# Minibinder edits against a Flavobacterium DKNYY domain-containing protein

Target sequence: MQFDLKDSIKLTHIKNQFYRSETGHLYEKTIAAKEIKNKLTDFTYFNGSLFQQIDPITFRPLDGWYAKDQNYVYFYRPTSGGMQLSKINNADPKTFKLLSGHYRYAKDKNYFYDESEVISGFTPSKTNLKLDRKKRVSEMSCDTKKFKFEVVD

Starting binder: MKVYRSDVEELIEEHEAERYELPNNTNYVFETKKYHFVIVFDKYSDDAVLNIQDLKTGKFSVFPVQ

Structure prediction before any mutation:
């Protein structure tokens, strides 16, 4: 089979591993492994399939391991099989924000999140956030409950 | 120019591409003297992508598969 490599799509980098074609379709540059003579070798490649349920027009990667479109918030953590982008059920994309200084902790109007999971017992309207000297959220408290965030230098 | 599933299936057969199963996609991988090929098939939709990487420069040429 013969085809001209110049006819390939043009991909523009958005942020992190995310790319967009001229027609607006989204792609992830990711990693997989292959075995050559009993040795695993990593390689990179582009995959467009993770975006089947995403609105490509409003899609926006956030800082850290989150992204959103007008309808949903997504969590994406690197895995050995490449990035997987999954929808966070009931997260509110209009108010969803990464907690200051973090990549895996976030909030919206209703909840706080550890990766894709709700942190039970903390209502944002009743919860006080404590910042460290580097302005990273280090702790939150709600009534008598406290949650200490892992802070990575 | 468009790349069809029959085009990539022909490449897979001709080069005896090695099949790799991942959680969300099946990859077929082979290499020629000049290029590294990765053909990606989604497990849950009809999406497919042909990746061709120049071994000398590292430059990618990417084709959605029709």
């Amino acid at each position: 089979m013969q085809f001209d490599l110049k006819d390939s799509i043009k991909l523009t980098h958005i942020k992190n591993q995310f790319y967009r074609s001229e027609t607006g379709h989204l792609y992830e540059k990711t990693i997989a492994a292959k075995e050559i003579k009993n040795k695993l070798t990593d390689f990179t490649y582009f995959n467009g399939s993770l975006f089947q349920q995403i609105d490509p027009i409003t899609f926006r990667p956030l800082d850290g391991w989150y992204a959103k479109d007008q309808n949903y918030v997504y969590f994406y953590r690197p895995t050995s099989g490449g990035m997987q982008l999954s929808k966070i059920n009931n997260a509110d994309p209009k108010t969803f924000k990464l907690l200051s200084g973090h990549y895996r902790y976030a909030k919206d109007k209703n909840y706080f999140y550890d990766e894709s999971e709700v942190i039970s017992g903390f209502t944002p309207s009743k919860t006080n956030l404590k910042l460290d000297r580097k302005k990273r959220v280090s702790e939150m408290s709600c009534d008598t409950k406290k949650f200490k965030f892992e802070v990575v230098d | 120019m468009k790349v069809y599933r029959s085009d990539v299936e022909e490449l897979i057969e001709e080069h005896e591409a090695e099949r790799y199963e991942l959680p969300n996609n099946t990859n077929y991988v082979f290499e020629t003297k000049k290029y590294h090929f990765v053909i990606v098939f989604d497990k849950y939709s009809d999406d497919a992508v042909l990746n061709i990487q120049d071994l000398k420069t590292g430059k990618f040429s990417v084709f959605p598969v029709q």

All structures, and all verdicts on whether binding rose, fell or held, were computed rather than measured.

## 1. Pro64→Asn

The binder's Pro64, in strand 5, rested against target Ile9. The variant was predicted to bind about equally well and was not kept. Asn64 hydrogen-bonded to target Tyr27, while binder Val62 stopped packing against Ile9, so gain and loss may have cancelled.

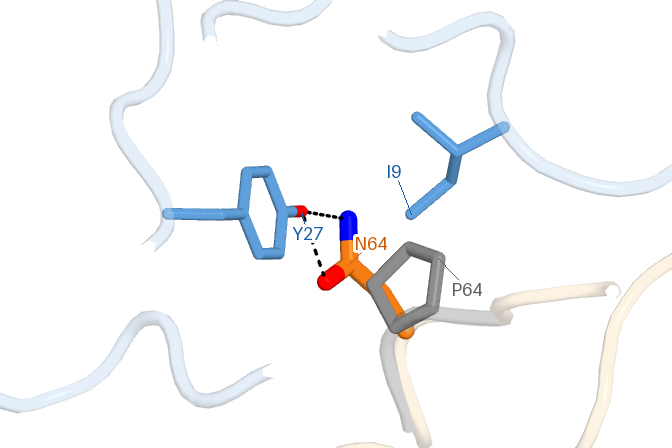
Pro64→Asn near target Ile9 and Tyr27, with the old side chain gray, the new one orange and target residues blue. The close-ups each come from a single predicted structure, whose polar contacts are dashed; the text counts only contacts that most of the models share.

## 2. Val8→Leu

Val8, in the binder's helix, had no consistent target contact. By the score this was a tie, and the starting design stayed. Leucine made no lasting contact either, which probably explains the indifference.

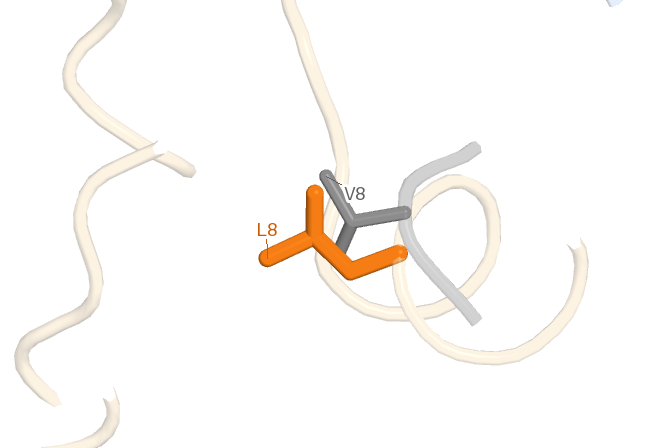
Val8→Leu, with no target residue close enough to draw.

## 3. Ser45→Asp + Asn51→Phe + Phe63→Tyr

Binder Ser45 grazed target Gln52, and Phe63 lay against target Leu5, Asp7 and Ser8. Asn51, in strand 4, packed against target Tyr45 and Phe46 and hydrogen-bonded to the latter's backbone.

Predicted binding was far worse, and no reliable pose emerged. Phenylalanine cannot replace an amide's hydrogen bonding, but any of the edits could have been responsible.

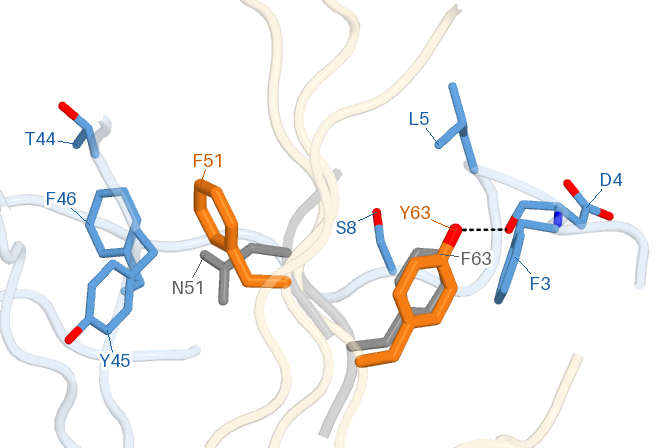
Phe63→Tyr and Asn51→Phe with target Leu5, Ser8, Tyr45 and Phe46.

## 4. His36→Glu + Val40→Leu + Val62→Phe

In binder strand 3, His36 hydrogen-bonded to target Lys34 and touched Phe43, while Val40 met target Tyr45. Binder Val62 paired backbones with target Ile9 and packed against Ile9, Leu11 and Phe46.

This variant was far inferior by the score. Yet Glu36 formed a salt bridge with Lys34, Leu40 reached target Asn47, and Phe62 added a backbone bond to target Ser8. Binder Asn25 lost its bond to Tyr45, and peripheral packing slipped, perhaps because the larger side chains fitted poorly.

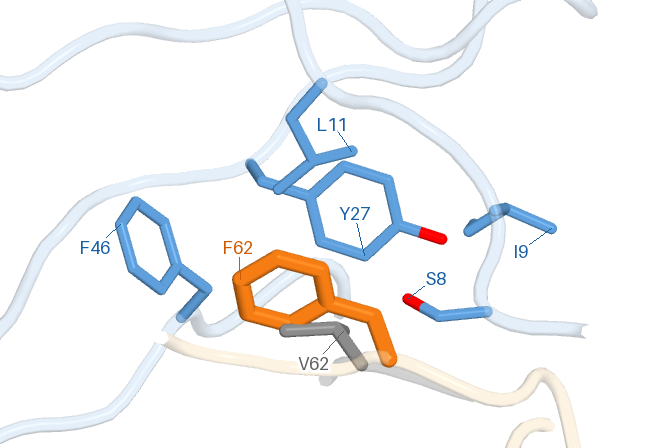
Val62→Phe among target Ser8, Ile9, Leu11 and Phe46.

## 5. Asp7→Gly + Tyr20→Gln + Val40→Tyr

Binder Asp7 touched target Met1, Tyr20 leaned on target Lys34 and bonded to the Glu35 backbone, and Val40 contacted target Tyr45.

Predicted stability was essentially unchanged, so the edits were dropped. Gly7 lost contact, Gln20 bonded to the target's Ala33 backbone, and Tyr40 spanned target Tyr45 and Asn47. Position 40 could apparently accommodate a ring, at least in this combination.

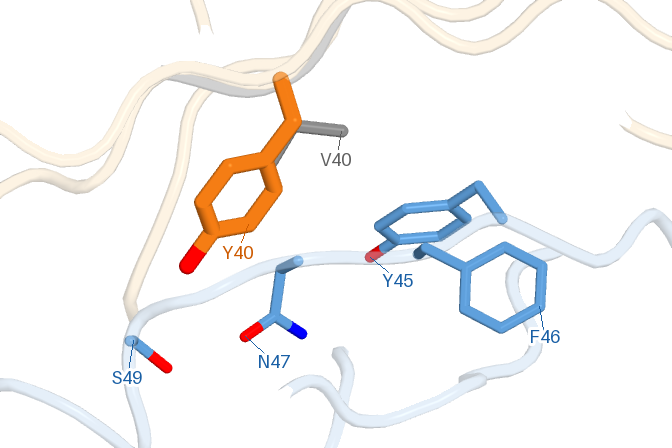
Val40→Tyr beside target Tyr45, Asn47 and Ser49.

## 6. Glu10→Arg + Asp42→Ser + Ser61→Tyr

The binder's Glu10 brushed target Met1, Asp42 hydrogen-bonded to target Ser49, and Ser61, in strand 5, touched target Leu5.

The variant was predicted to bind better and became the running best. Tyr61 covered both Leu5 and target Ser8, Ser42 stayed against Ser49, and Arg10 had no steady partner. Binder Asn25 also gained a bond to target Asn47. The ring's broader coverage plausibly helped, though it was never tested alone.

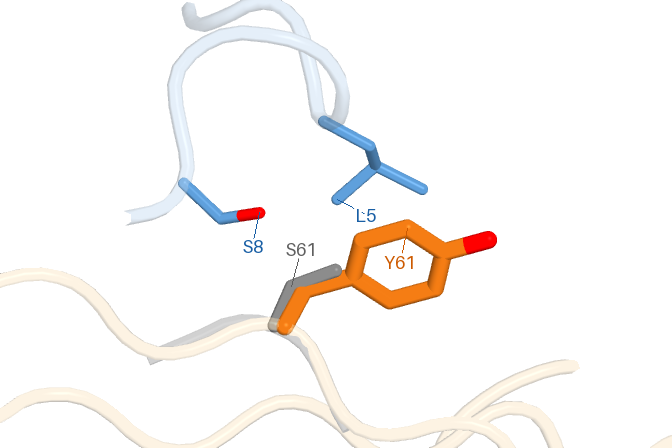
Ser61→Tyr next to target Leu5 and Ser8.

## 7. Pro23→Leu + Val40→Leu + Val62→Lys

Binder Pro23 sat in a loop against target Gly81, Val40 lay on target Tyr45, and Val62 occupied the target's Ile9, Leu11 and Phe46 patch.

The edits were predicted to destabilize the complex severely, leaving no trustworthy pose. Placing lysine's charge among hydrophobic residues is one likely cost, although the leucines cannot be cleared.

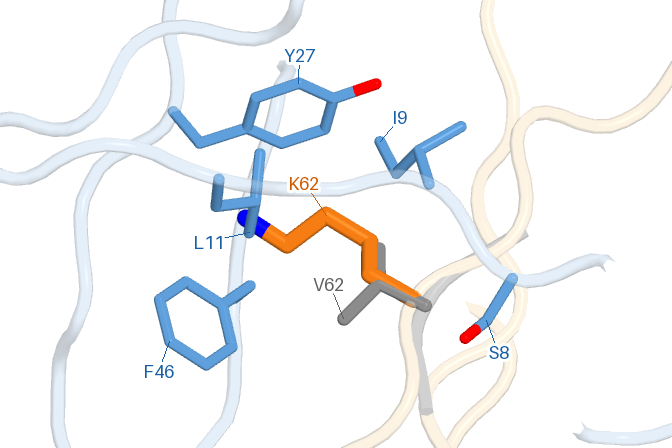
Val62→Lys, laid onto the earlier design's pose, near target Ile9, Leu11 and Phe46.

## 8. Leu22→Ile + Asn24→Gln + Glu31→Met

Binder Leu22 skimmed target Ala32, Tyr45 and Gly81. Asn24 hydrogen-bonded to the target's Met83 backbone, and Glu31 formed a salt bridge with target Lys34.

By the score, the result was inferior. Ile22 changed little, Gln24 traded the hydrogen bond for packing against target Leu50 and Gln84, and Met31 hardly reached Lys34. Losing those polar links may have outweighed the new contacts.

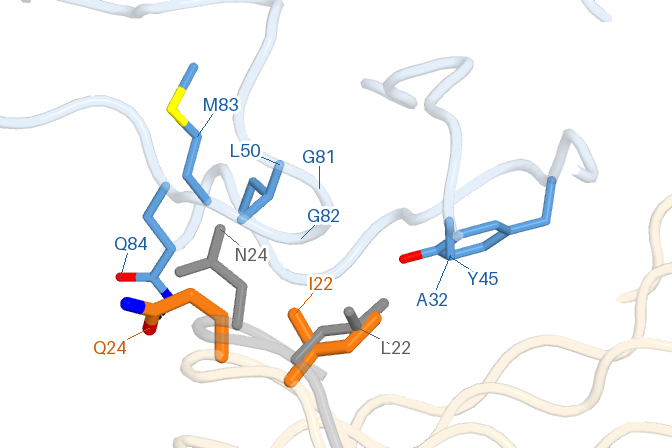
Asn24→Gln and Leu22→Ile with target Ala32, Tyr45, Leu50, Met83 and Gln84.

## 9. Ser42→Thr + Gln53→Arg + Phe60→Thr

Binder Ser42 touched target Ser49, Gln53 grazed target Thr44, and Phe60, in strand 5, covered target Thr44 and Phe46.

The variant was predicted to bind worse. Thr42 kept its contact, Arg53 found no stable partner, and Thr60 reached only Phe46. Removing the ring may have left too little hydrophobic cover, though binder Tyr20 and Asn25 also lost hydrogen bonds.

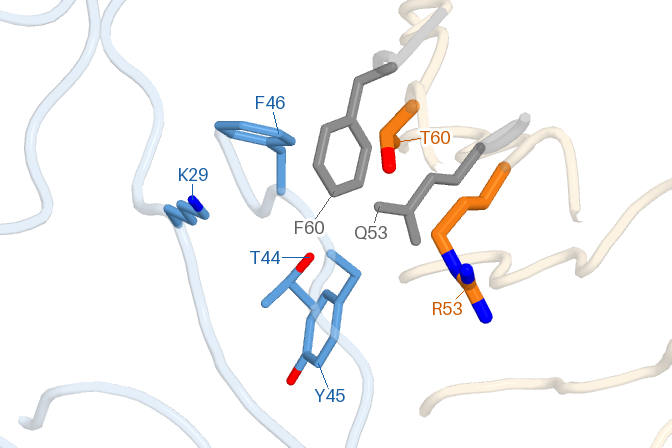
Phe60→Thr and Gln53→Arg near target Thr44, Tyr45 and Phe46.

## 10. Asn27→Lys

Asn27, in binder strand 2, both packed against and hydrogen-bonded to target Tyr45.

This single edit was predicted to destabilize the complex. Lys27 lay across target Phe43 and Tyr45 without that bond, and binder Asn25 lost its bonds to target Tyr45 and Asn47. A long, charged side chain probably suited this aromatic surface poorly and disturbed its neighbor.

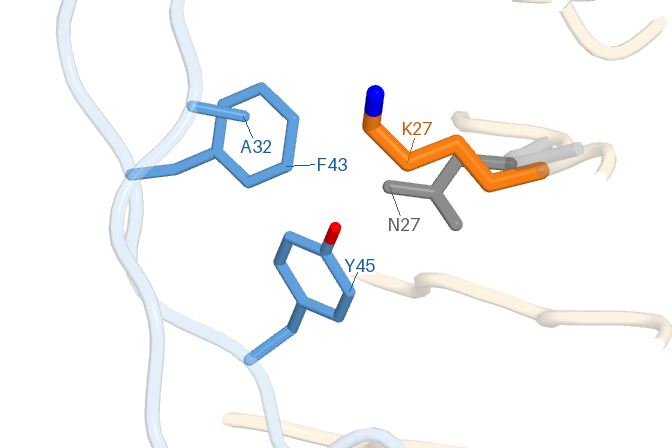
Asn27→Lys beside target Ala32, Phe43 and Tyr45.

## 11. Pro23→Arg

The binder's loop residue Pro23 contacted target Gly81.

The variant was superior by the score and took over as the running best. Arg23 reached target Gln84. Its length and hydrogen-bonding groups likely suited this polar, glycine-rich target loop, and replacing proline also freed a backbone NH.

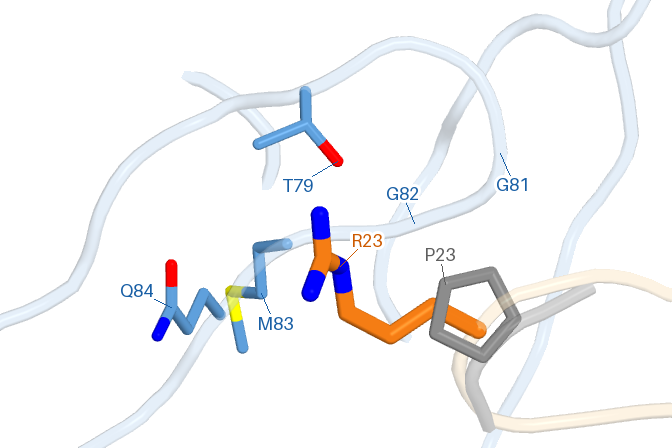
Pro23→Arg along the target loop from Thr79 to Gln84.

## 12. Arg10→His + His36→Leu + Val62→Arg

Binder Arg10 had no regular partner, His36 contacted target Lys34 and Phe43, and Val62 packed against target Ile9, Leu11 and Phe46.

Predicted binding was worse. His10 stayed out of contact, and Leu36 retained only Phe43. Arg62 added hydrogen bonds but gave up packing against Ile9, while binder Asn51 and Phe60 lost packing against Phe46. The large, charged residue may have disrupted this hydrophobic cluster.

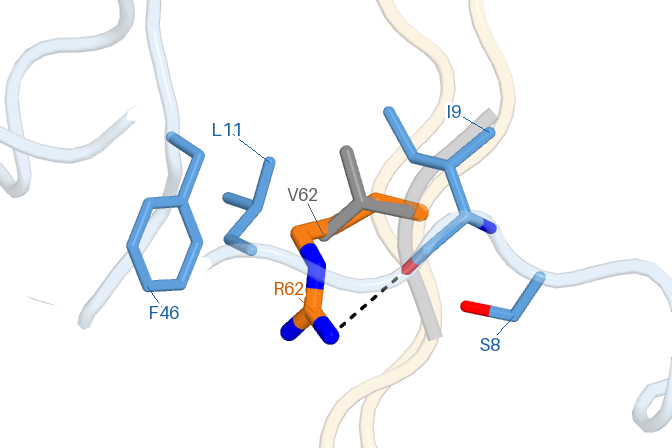
Val62→Arg among target Ser8, Ile9, Leu11 and Phe46.

## 13. Tyr20→Leu + Asn27→Val + Tyr44→His

In binder strand 1, Tyr20 contacted target Lys34 and the Glu35 backbone. Binder Asn27 bonded to target Tyr45, and Tyr44 rested on target Leu50.

Together the edits were predicted to stabilize the complex, giving a new running best. Leu20 packed against Lys34 and target Phe43, Val27 stayed on Tyr45, and His44 made only light contact. Binder Leu22 settled onto target Ala32 and Tyr45, and Arg23 bonded to target Thr79.

Closer hydrophobic packing seems to have outweighed the lost polar links, including those from binder Glu31 and His36 to Lys34. No edit can be credited individually.

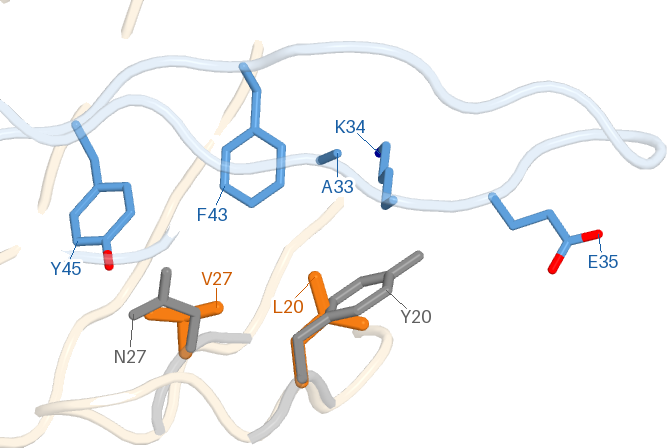
Tyr20→Leu and Asn27→Val with target Lys34, Glu35, Phe43 and Tyr45.

## 14. Arg23→Gln + Val40→Lys + Ile52→Met

Binder Arg23 now hydrogen-bonded to target Thr79 and the Gly81 and Gly82 backbones, and touched Gln84. Binder Val40 met target Tyr45, and Ile52 met target Leu5.

The variant scored as greatly inferior. Met52 kept its contact and Lys40 bonded to target Asn47, but Gln23 only brushed the loop, and binder Asn24 lost its bond to target Met83. Loosening this loop contact probably contributed.

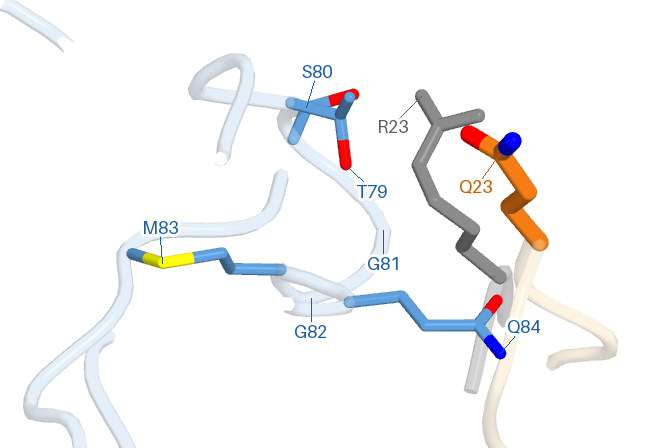
Arg23→Gln by target Thr79, Gly81, Gly82 and Gln84.

## 15. Leu11→Lys + Phe63→Val + Pro64→Tyr

The binder's helical Leu11 packed against target Phe3, Phe63 covered target Leu5, Asp7 and Ser8, and Pro64 touched target Ile9.

The variant was predicted to bind much worse. Lys11 and Tyr64 gained bonds to target Met1 and Tyr27, respectively, but Val63 kept only Ser8. The pose shifted, and binder Arg23 lost its loop hydrogen bonds. Poorer hydrophobic cover of the target's N-terminal segment may have let the binder slide.

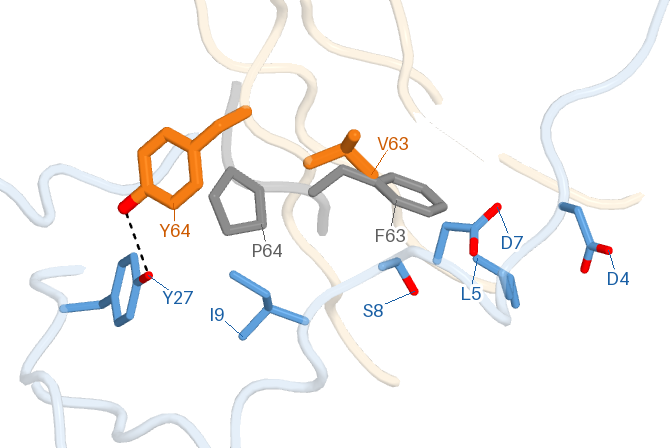
Phe63→Val and Pro64→Tyr near target Leu5, Asp7, Ser8, Ile9 and Tyr27.

## 16. Glu18→Asn + Ser42→Asp + Asn51→His

Binder Glu18 grazed target Lys34, Ser42 bonded to the target's Ser49 backbone, and Asn51 engaged target Tyr45 and Phe46.

Strong destabilization was predicted. Asn18 brushed target Ile36, Asp42 bonded to Ser49, and His51 reproduced asparagine's contacts. A few neighboring interactions faded, but the contacts do not explain so large a drop.

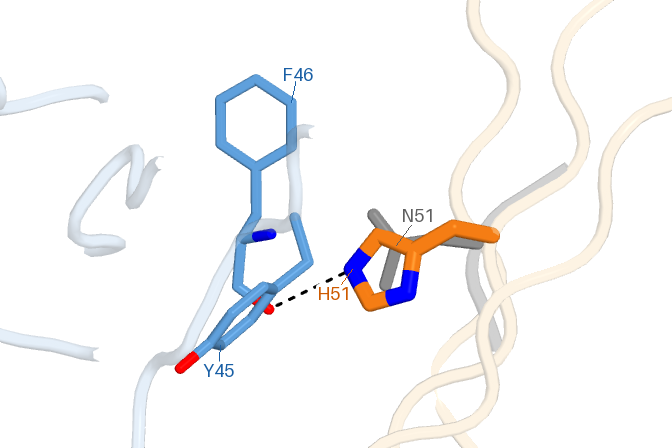
Asn51→His against target Tyr45 and Phe46.

## What this target wants from a binder

The overall best was variant 13, far superior to the start by the score. It carried Glu10→Arg + Tyr20→Leu + Pro23→Arg + Asn27→Val + Asp42→Ser + Tyr44→His + Ser61→Tyr.

Final binder: MKVYRSDVERLIEEHEAERLELRNNTVYVFETKKYHFVIVFSKHSDDAVLNIQDLKTGKFYVFPVQ

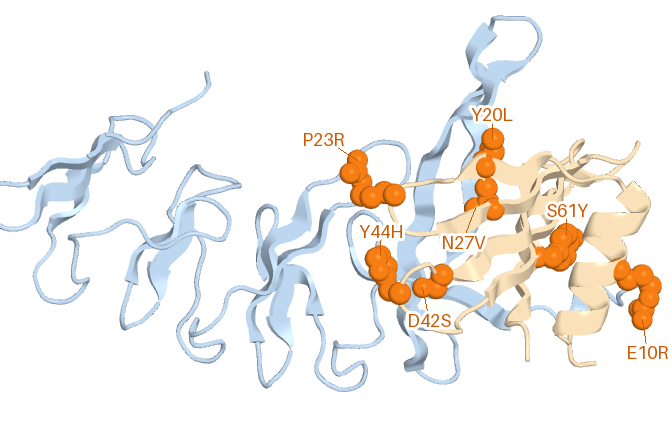
The final complex, with the target pale blue, the binder pale orange and changed side chains as orange spheres.

The predictions favored hydrophobic cover of target Phe43 and Tyr45, supplied by binder Leu20, Leu22, Val27, Val29, Val38 and Val40. They also favored Val62 pairing with target Ile9, surrounded by aromatics at binder positions 60, 61 and 63, with Leu11 against target Phe3.

The preferred polar residues were Arg23 and Asn24 at the target's Thr79–Gln84 loop, and compact Asn25, Ser42 and Asn51 along its Tyr45–Ser49 stretch.

The predictions argued against lysine at binder position 27. Less certainly, since the edits came in groups, they disfavored large or charged residues at 62, rings at 51, and smaller residues at 60 or 63. Extra hydrogen bonds alone were no guarantee of better predicted binding.